# Reshaping a nanobody against a GNAT family acetyltransferase

The surface in question belongs to a GNAT family acetyltransferase from Pseudomonadota. It spans several helices, strands and loops, and mixes hydrophobic side chains with polar and charged ones. The binder is a nanobody (VHH). All structures and binding effects here are computed rather than measured, and they may be mistaken.

Target sequence: MAIEIRAADEEDAGGISEVIVAALRTTNAKDYSQAVIEQVETSFSPSAVAVLIGKRMVFVALEGNTVIGTASLDGQVVRTVFVRPQSHGQGIGSLLMNTVEQTARRLGIETLSVPSSVTAELFYKRLGYSAVRETFHGEERTIVMERYLMSSDLA

Starting binder: EVQLVESGGGLVQAGGSLRLSCAASGFTFSDLETTWYRQAPGKEREWVAAIDSDGIITYADSVKGRFTISRDNSKNTVYLQMNSLKPEDTAVYYCNVTDFRYGPFEIFYWGQGTQVTVSS

In silico complex, binder last:
Amino acid sequence: MAIEIRAADEEDAGGISEVIVAALRTTNAKDYSQAVIEQVETSFSPSAVAVLIGKRMVFVALEGNTVIGTASLDGQVVRTVFVRPQSHGQGIGSLLMNTVEQTARRLGIETLSVPSSVTAELFYKRLGYSAVRETFHGEERTIVMERYLMSSDLA
Amino acid sequence: EVQLVESGGGLVQAGGSLRLSCAASGFTFSDLETTWYRQAPGKEREWVAAIDSDGIITYADSVKGRFTISRDNSKNTVYLQMNSLKPEDTAVYYCNVTDFRYGPFEIFYWGQGTQVTVSS
């Protein structure tokens, strides 16, 4: 199947919201309290996503006209990297991250940071990120990971 | 329970100044990103200024040099100093806090807004 990666526009806000909510509901019982789940769902309503598209560099992965993944760049921080559960195992997350990293290099960003879940740590490690610290909110653990973007990625 | 309360809006003549405040309960501003947004009648909500947990500050081009965001951790309050105000700055100003500390997920909290009206 052909997967298109492009910058999001405001018309993508609904599709991005659906991807995030679907990903959240797949992981919610294991990693986060119901209160956190509900707040995240509110924070990524279609209207809230439209605000983020205006503030961040947001990308979508498309299969036909359907948004199946998203990632964004917020300064030097990679945020909101999600792929529809039904589309896992097709390298879509890697394609999105490649686009984010290329964009960061064009902007002169030397180091990318990503707040990873425990589950996603191996994915980022395989892409060349290293854990640099952990943070906690109650029982929820975040692994902050970083990658230095050097000219070796340009060779 | 997290609550954000904006204050300091009002009516001011063009060229004047106002200082908006965003007071928080239920969290500490120094750990989070705070963004001021505004929404003019009939327009989409737009970001204006942000200060992140590391103290990195950014401004929208339309307000650079006129607006200053700051954080006072002793009062758990974020400010927006608005100088050289223009009629096009008329809007409801909203304080937004983004909590990035829940892994790959983000949680946003919004205040109810404070009206700023700049007369010509």
């Amino acid at each position: 199947m052909a997967i298109e990666i492009r910058a999001a526009d405001e018309e993508d806000a609904g599709g991005i919201s659906e991807v995030i909510v679907a990903a959240l509901r797949t992981t919610n019982a294991k990693d986060y309290s119901q209160a956190v789940i509900e707040q995240v769902e509110t924070s990524f309503s279609p209207s809230a996503v439209a605000v983020l598209i205006g503030k961040r560099m947001v990308f979508v992965a498309l299969e036909g006209n359907t948004v199946i993944g998203t990632a964004s760049l917020d300064g030097q921080v990679v945020r909101t990297v999600f792929v529809r559960p039904q589309s896992h195992g097709q390298g879509i997350g890697s394609l999105l991250m490649n686009t984010v990293e290329q964009t960061a290099r064009r902007l002169g960003i030397e180091t990318l940071s990503v707040p990873s879940s425990v589950t996603a740590e191996l994915f980022y490690k395989r892409l060349g990120y290293s854990a640099v610290r952990e943070t906690f909110h109650g029982e929820e653990r975040t692994i902050v990971m970083e990658r230095y973007l050097m000219s070796s990625d340009l060779a | 329970e997290v609550q954000l309360v904006e204050s300091g809006g009002g009516l001011v003549q063009a060229g004047g100044s106002l200082r908006l405040s965003c007071a928080a309960s239920g969290f500490t501003f120094s750990d989070l990103e705070t963004t001021w947004y505004r929404q003019a009648p009939g327009k989409e909500r737009e970001w204006v200024a942000a200060i992140d947990s590391d103290g990195i500050i950014t401004y929208a081009d339309s307000v650079k040099g006129r607006f200053t965001i700051s954080r006072d951790n002793s009062k758990n309050t974020v400010y927006l100093q608005m100088n050289s105000l223009k009629p096009e700055d008329t809007a409801v100003y909203y304080c937004n806090v983004t909590d990035f500390r829940y892994g790959p997920f983000e949680i946003f909290y919004w205040g109810q807004g404070t009206q700023v009206t700049v007369s010509s």

Numbering runs sequentially along each chain, not by an antibody scheme. Each variant is made from the incumbent, the best design so far, and compared with it. Changes are always in the binder and lie in its CDR3 loop unless noted.

## 1. D99→T + R101→L + F105→W

D99→T + R101→L + F105→W probably leaves the binder holding the target less tightly. The changes remove two charges and enlarge an aromatic ring. Neither this variant nor the starting design settles into a reliable pose, so contacts cannot explain the loss. The start remains the incumbent.

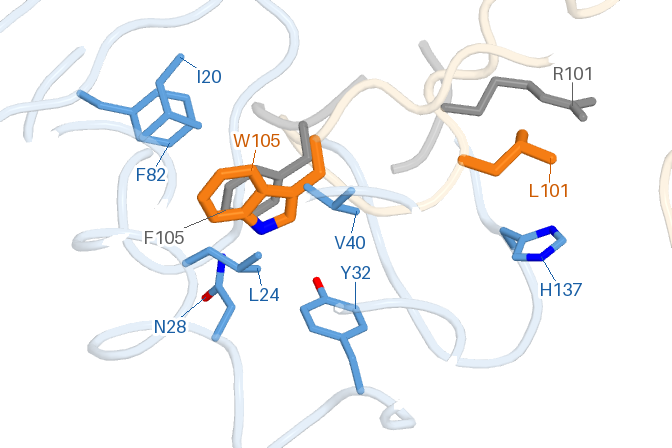
R101→L + F105→W near target L24, Y32, F82 and H137, with old side chains gray, new ones orange and target residues blue. Dashes in these pictures mark polar contacts in a single prediction; the discussion ignores those that don't recur across predictions.

## 2. R101→K

For R101→K, the predicted binding call is essentially unchanged. Lysine keeps the positive charge, and the binder's placement is still uncertain. The change is not kept.

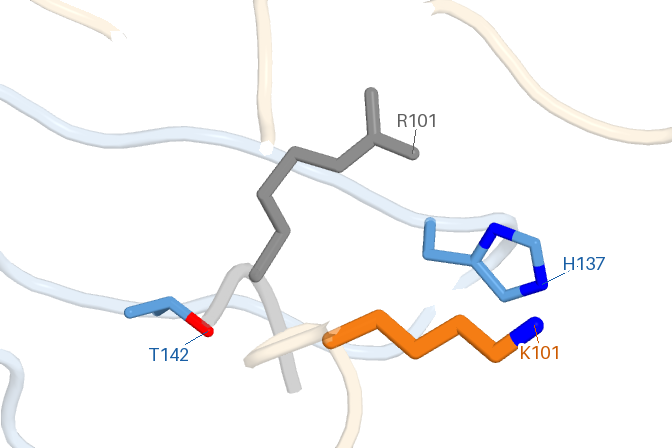
R101→K with target H137 and T142.

## 3. F108→V

F108→V, modelled against the target, gives a large gain in affinity. A credible pose now appears, with V108 resting on the target's helical S43 and hydrogen-bonding to it through the backbone. The smaller side chain may let the loop seat where phenylalanine hindered it. This variant becomes the incumbent.

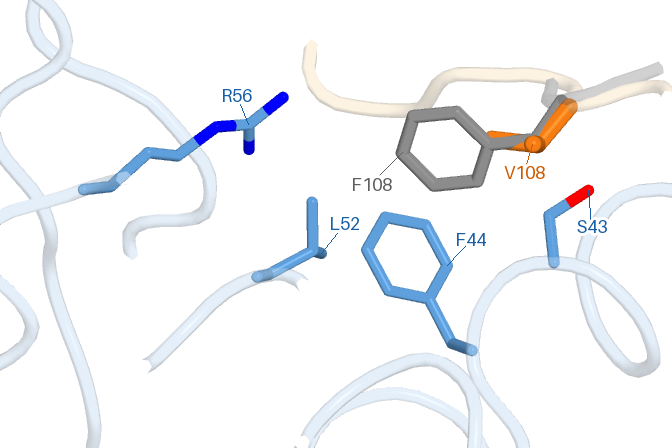
F108→V with target S43, F44, L52 and R56.

## 4. R101→L + Y102→H

Checked in silico, R101→L + Y102→H looks like a major downgrade. Leucine lies against target H137 as arginine did. H102 gains a hydrogen bond to target E140, but lacks the tyrosine's bond to target H137 and its backbone bond to target Y32. Binder P104 also loses target F82, and binder F105 loses target I20 and F44. The loop seems to loosen, though either change could be responsible, and both are dropped.

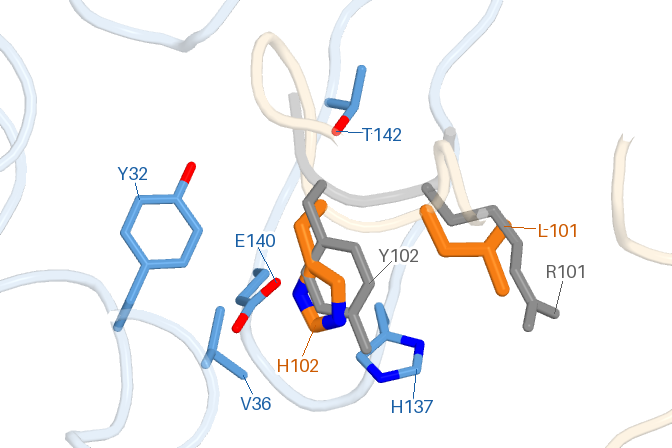
R101→L + Y102→H with target Y32, V36, H137 and E140.

## 5. Y109→R

Upon Y109→R, the complex is predicted to form far less readily. Both side chains only graze target Q39, so the contacts do not account for the loss. The incumbent stands.

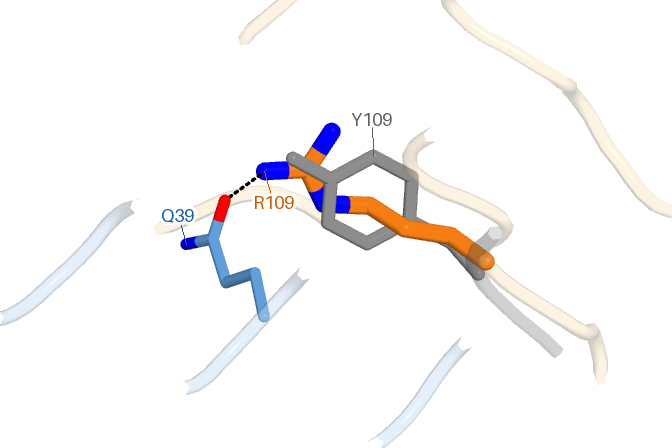
Y109→R with target Q39.

## 6. F100→Y

F100→Y probably leaves binding about as tight as before. The ring still leans on target R79, and its new hydroxyl adds a hydrogen bond to target R56. That bond may only repay the cost of shedding water. Phenylalanine stays.

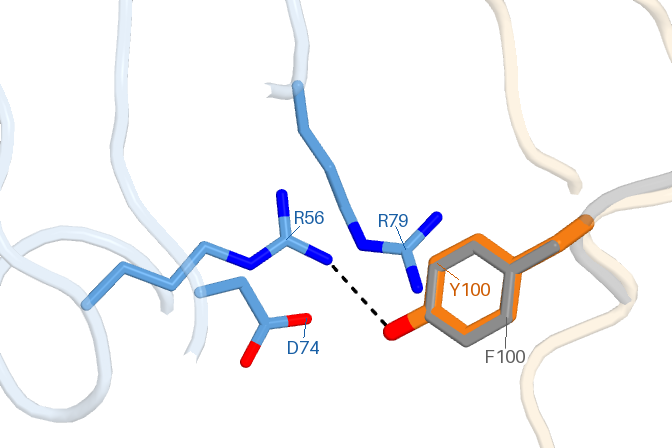
F100→Y with target R56, D74 and R79.

## 7. F100→L + Y109→R

For F100→L + Y109→R, the computed call is much weaker binding. Leucine leaves target R79 for P115 and H137, while R109 still just brushes target Q39. The whole binder shifts: its E33 pairs with target R79, and its Y37 trades packing on target V51 for a hydrogen bond to D74. Since Y109→R is costly alone, the leucine cannot be singled out. Neither is kept.

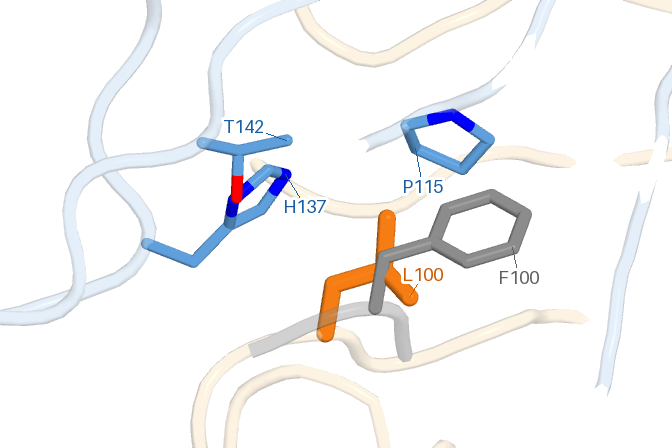
F100→L with target P115, H137 and T142, the old binder superimposed on the new pose.

## 8. F29→I + V108→F

F29→I + V108→F brings a large predicted loss in affinity. Position 29, in CDR1, has no lasting target contact with either residue. The restored F108 reaches beyond target S43 to F44 and L52, and adds a backbone bond to Q39. Yet binder Y102 loses its backbone bond to target Y32, and binder F105 loses target I20 and F44. Together with variant 3, this suggests that the big ring gains local contacts at the expense of the rest of the loop. The incumbent is unchanged.

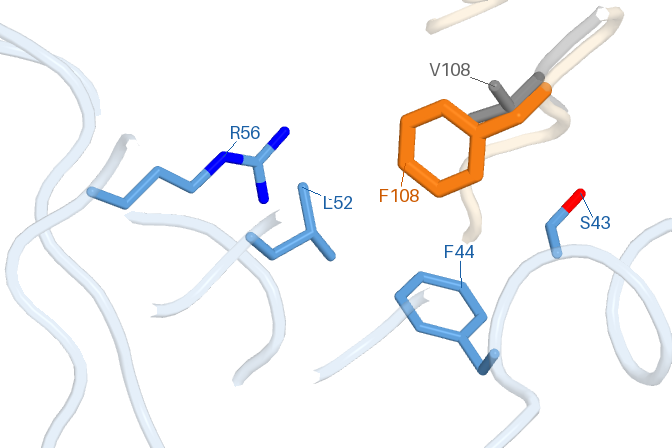
V108→F with target S43, F44, L52 and R56.

## 9. V108→H + Y109→R

In silico, V108→H + Y109→R looks like an upgrade. Histidine keeps valine's packing and backbone bond at target S43, while arginine now hydrogen-bonds to target Q39, which tyrosine hardly reached. The same arginine is harmful beside V108, so its value apparently depends on its neighbor. Histidine is not tested alone, and the pair enters the new incumbent together.

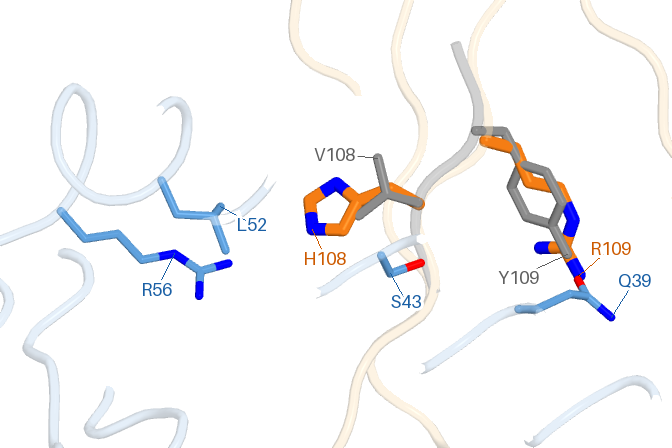
V108→H + Y109→R with target Q39, S43, L52 and R56.

## 10. F105→L

With F105→L, the modelled complex forms about as readily. Phenylalanine sits in a largely hydrophobic pocket of target I20, L24, N28, Y32, V40 and F82. Leucine keeps all but I20 and N28, and the loop adjusts slightly, with binder Y102 losing its hydrogen bond to target H137. The pocket seems to need hydrophobic bulk more than an aromatic ring as such. F105 stays.

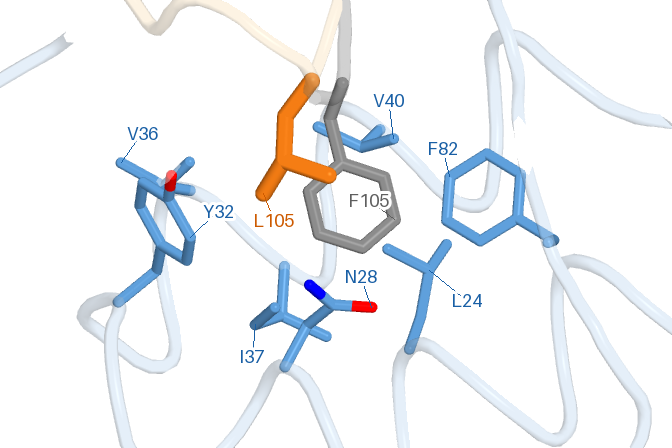
F105→L with target L24, N28, Y32, V40 and F82.

## 11. Y102→Q + E106→L + I107→M

Y102→Q + E106→L + I107→M probably weakens binding severely, and no dependable pose remains. In the incumbent, Y102 packs against target Y32, V36 and H137, E106 forms a salt bridge with target R56, and I107 covers target Q39 and V40. With three anchors altered at once, the blame cannot be divided. All three changes are discarded.

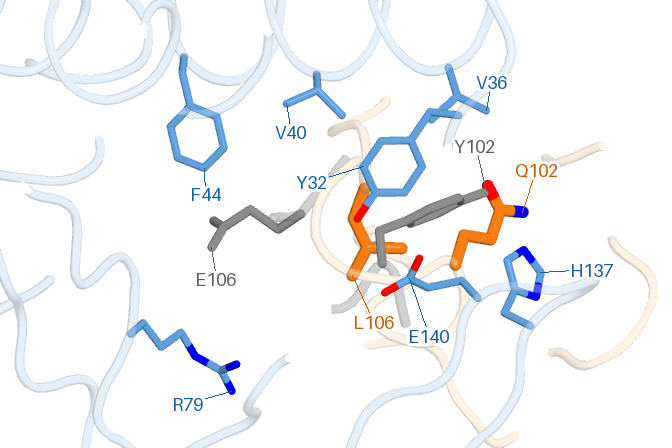
Y102→Q + E106→L laid onto the earlier design's pose, with target Y32, V36, F44, R79 and H137.

## 12. F100→D + P104→Q + F105→Y

For F100→D + P104→Q + F105→Y, the predicted call is improved binding. Aspartate turns simple packing on target R79 into a salt bridge and also touches P115. Glutamine keeps proline's contact with target F82 and adds a hydrogen bond to S117. Tyrosine fills the same pocket as phenylalanine while hydrogen-bonding to target N28 and the backbone of L24.

Binder E33 and E106 now pair with target R79 too, while binder R101 and Y102 loosen their hold on target H137. Each change plausibly supplies a partner for a polar target group, but none is isolated. All three pass into the new incumbent.

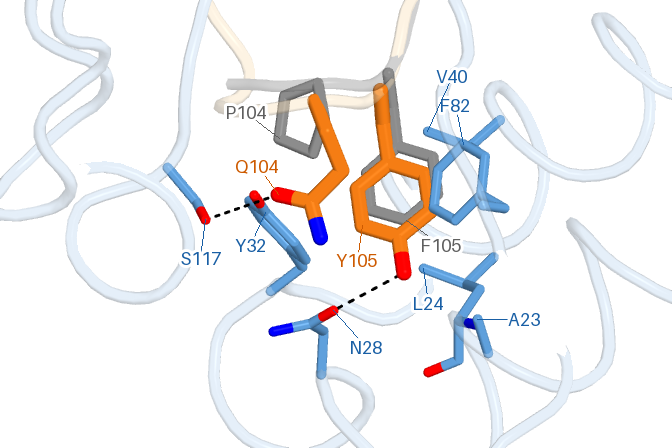
P104→Q + F105→Y with target L24, N28, Y32, F82 and S117.

## 13. T98→W

T98→W, modelled against the target, gives a steep loss in affinity. Threonine sits at the fringe of target R56 and R79, and with tryptophan the binder has no well-defined pose. The bulky ring may crowd the salt bridges around those arginines. Threonine stays.

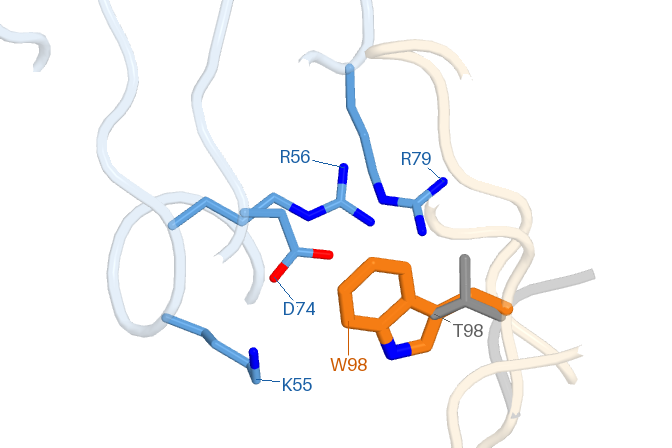
T98→W laid onto the earlier design's pose, with target K55, R56, D74 and R79.

## 14. G103→T

Checked computationally, G103→T looks like a big step down. Threonine keeps glycine's backbone bond to target T142, adds a hydrogen bond to Y32 and packs on S117 and E140. However, binder Q104 loses its bond to target S117. The loop may need glycine's small size or backbone freedom more than extra contacts, and G103 is retained.

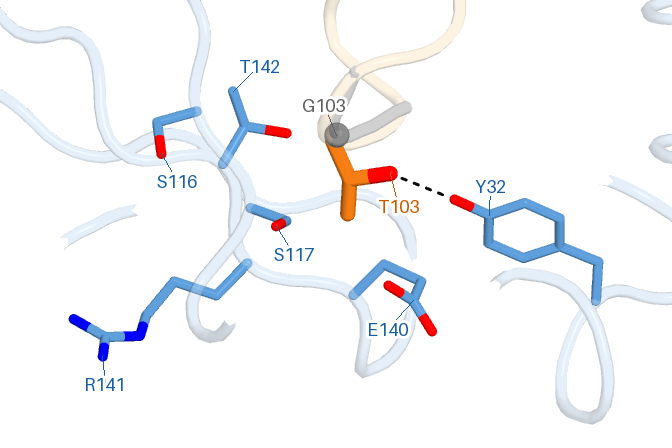
G103→T with target Y32, S117, E140 and T142.

## 15. I107→L

Upon I107→L, the complex is expected to form much less readily. Both isomers pack against target Q39 and V40, so the contacts offer no explanation. Isoleucine's branching near the backbone may suit this helix face or steady the loop. The change is rejected.

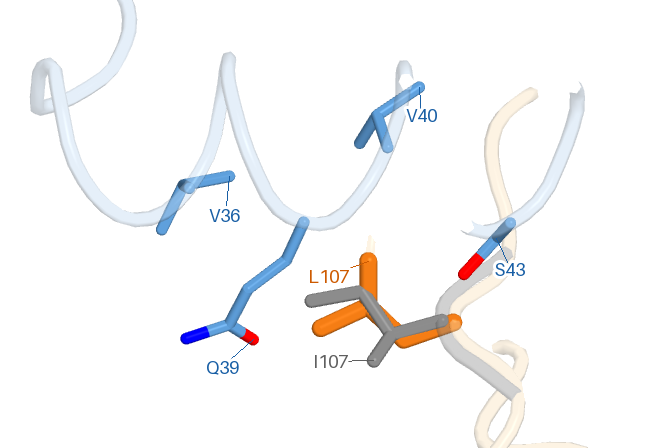
I107→L with target V36, Q39, V40 and S43.

## 16. T98→Q + R101→L + I107→D

T98→Q + R101→L + I107→D probably leaves the binder far weaker, and its placement becomes uncertain. T98 and R101 touch the target only lightly in the incumbent, whereas I107 packs on target Q39 and V40. A charge against that valine is a likely liability, though the other changes may contribute. The incumbent stands.

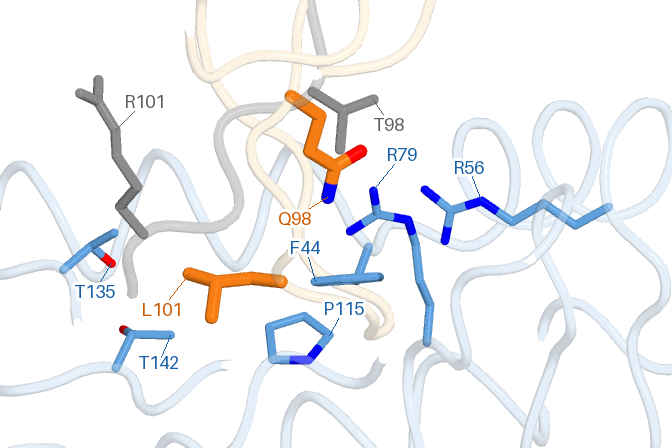
T98→Q + R101→L laid onto the earlier design's pose, with target R56, R79, T135 and T142.

## 17. I56→L + Q104→F

For I56→L + Q104→F, the computed call is sharply weakened binding. In CDR2, leucine packs on target Q76, which isoleucine only skims. Phenylalanine spreads over target F82, S117 and A120, but cannot make glutamine's hydrogen bond to S117. This spot may prefer a smaller or more polar residue, although the two changes are not separated. Neither is kept.

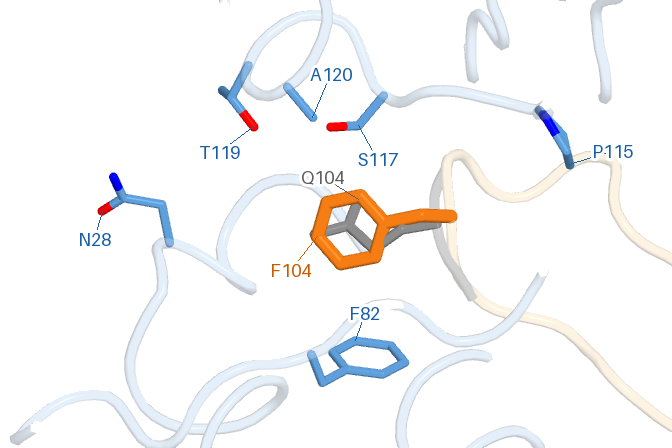
Q104→F with target F82, P115, S117 and A120.

## 18. G103→L + E106→Q

G103→L + E106→Q brings a large predicted loss in affinity, with no trustworthy pose. Leucine adds bulk where glycine's backbone bonds to target T142, and glutamine removes the charge that pairs with target R56 and R79. Either could unseat the loop, and both are dropped.

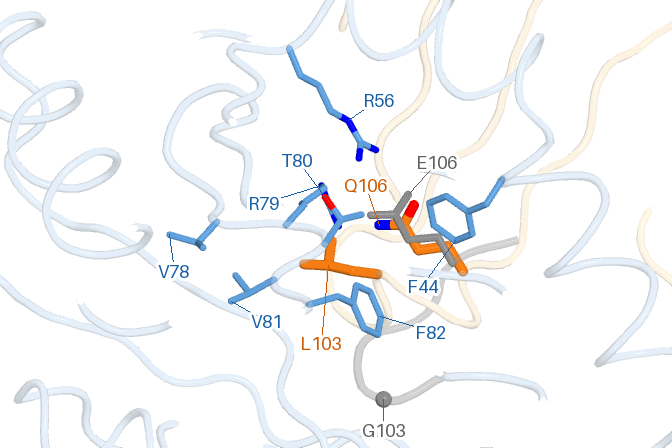
G103→L + E106→Q laid onto the earlier design's pose, with target F44, R56, R79 and F82.

## What this target wants from a binder

The best design is variant 12, which differs from the start by F100→D + P104→Q + F105→Y + F108→H + Y109→R. It has a well-defined modelled interface and is predicted to bind far more tightly than the start.

Final binder: EVQLVESGGGLVQAGGSLRLSCAASGFTFSDLETTWYRQAPGKEREWVAAIDSDGIITYADSVKGRFTISRDNSKNTVYLQMNSLKPEDTAVYYCNVTDDRYGQYEIHRWGQGTQVTVSS

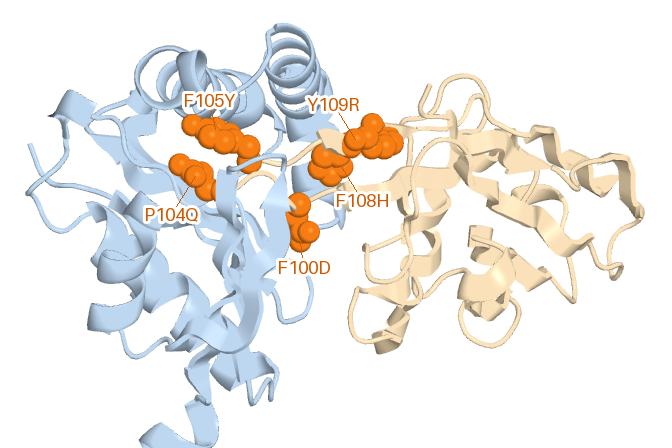
The final complex, with the target pale blue, the binder pale orange and side chains that differ from the start as orange spheres.

The predictions favor an interface carried by CDR3. Binder position 105 takes a sizeable hydrophobic side chain in the pocket around target L24, Y32, V40 and F82, and tyrosine also satisfies its polar edge. Y102 packs against target Y32, V36 and H137, and I107 against target Q39 and V40. Outside the loop, binder T35 and W47 rest on target K55, and binder Y37 and W110 on target V51.

The favored polar pattern sets acidic binder residues E33, D100 and E106 against the target's basic patch of K55, R56 and R79. Binder Q104 bonds to target S117, and H108 with R109 meets target S43 and Q39. Support for these choices comes from combinations rather than single changes.

The predictions argue against tryptophan at binder position 98, a side chain at 103, even a conservative swap at 107, phenylalanine at 108, and R109 beside V108. They favor residues that preserve the fit of the whole loop over those that merely add local contacts.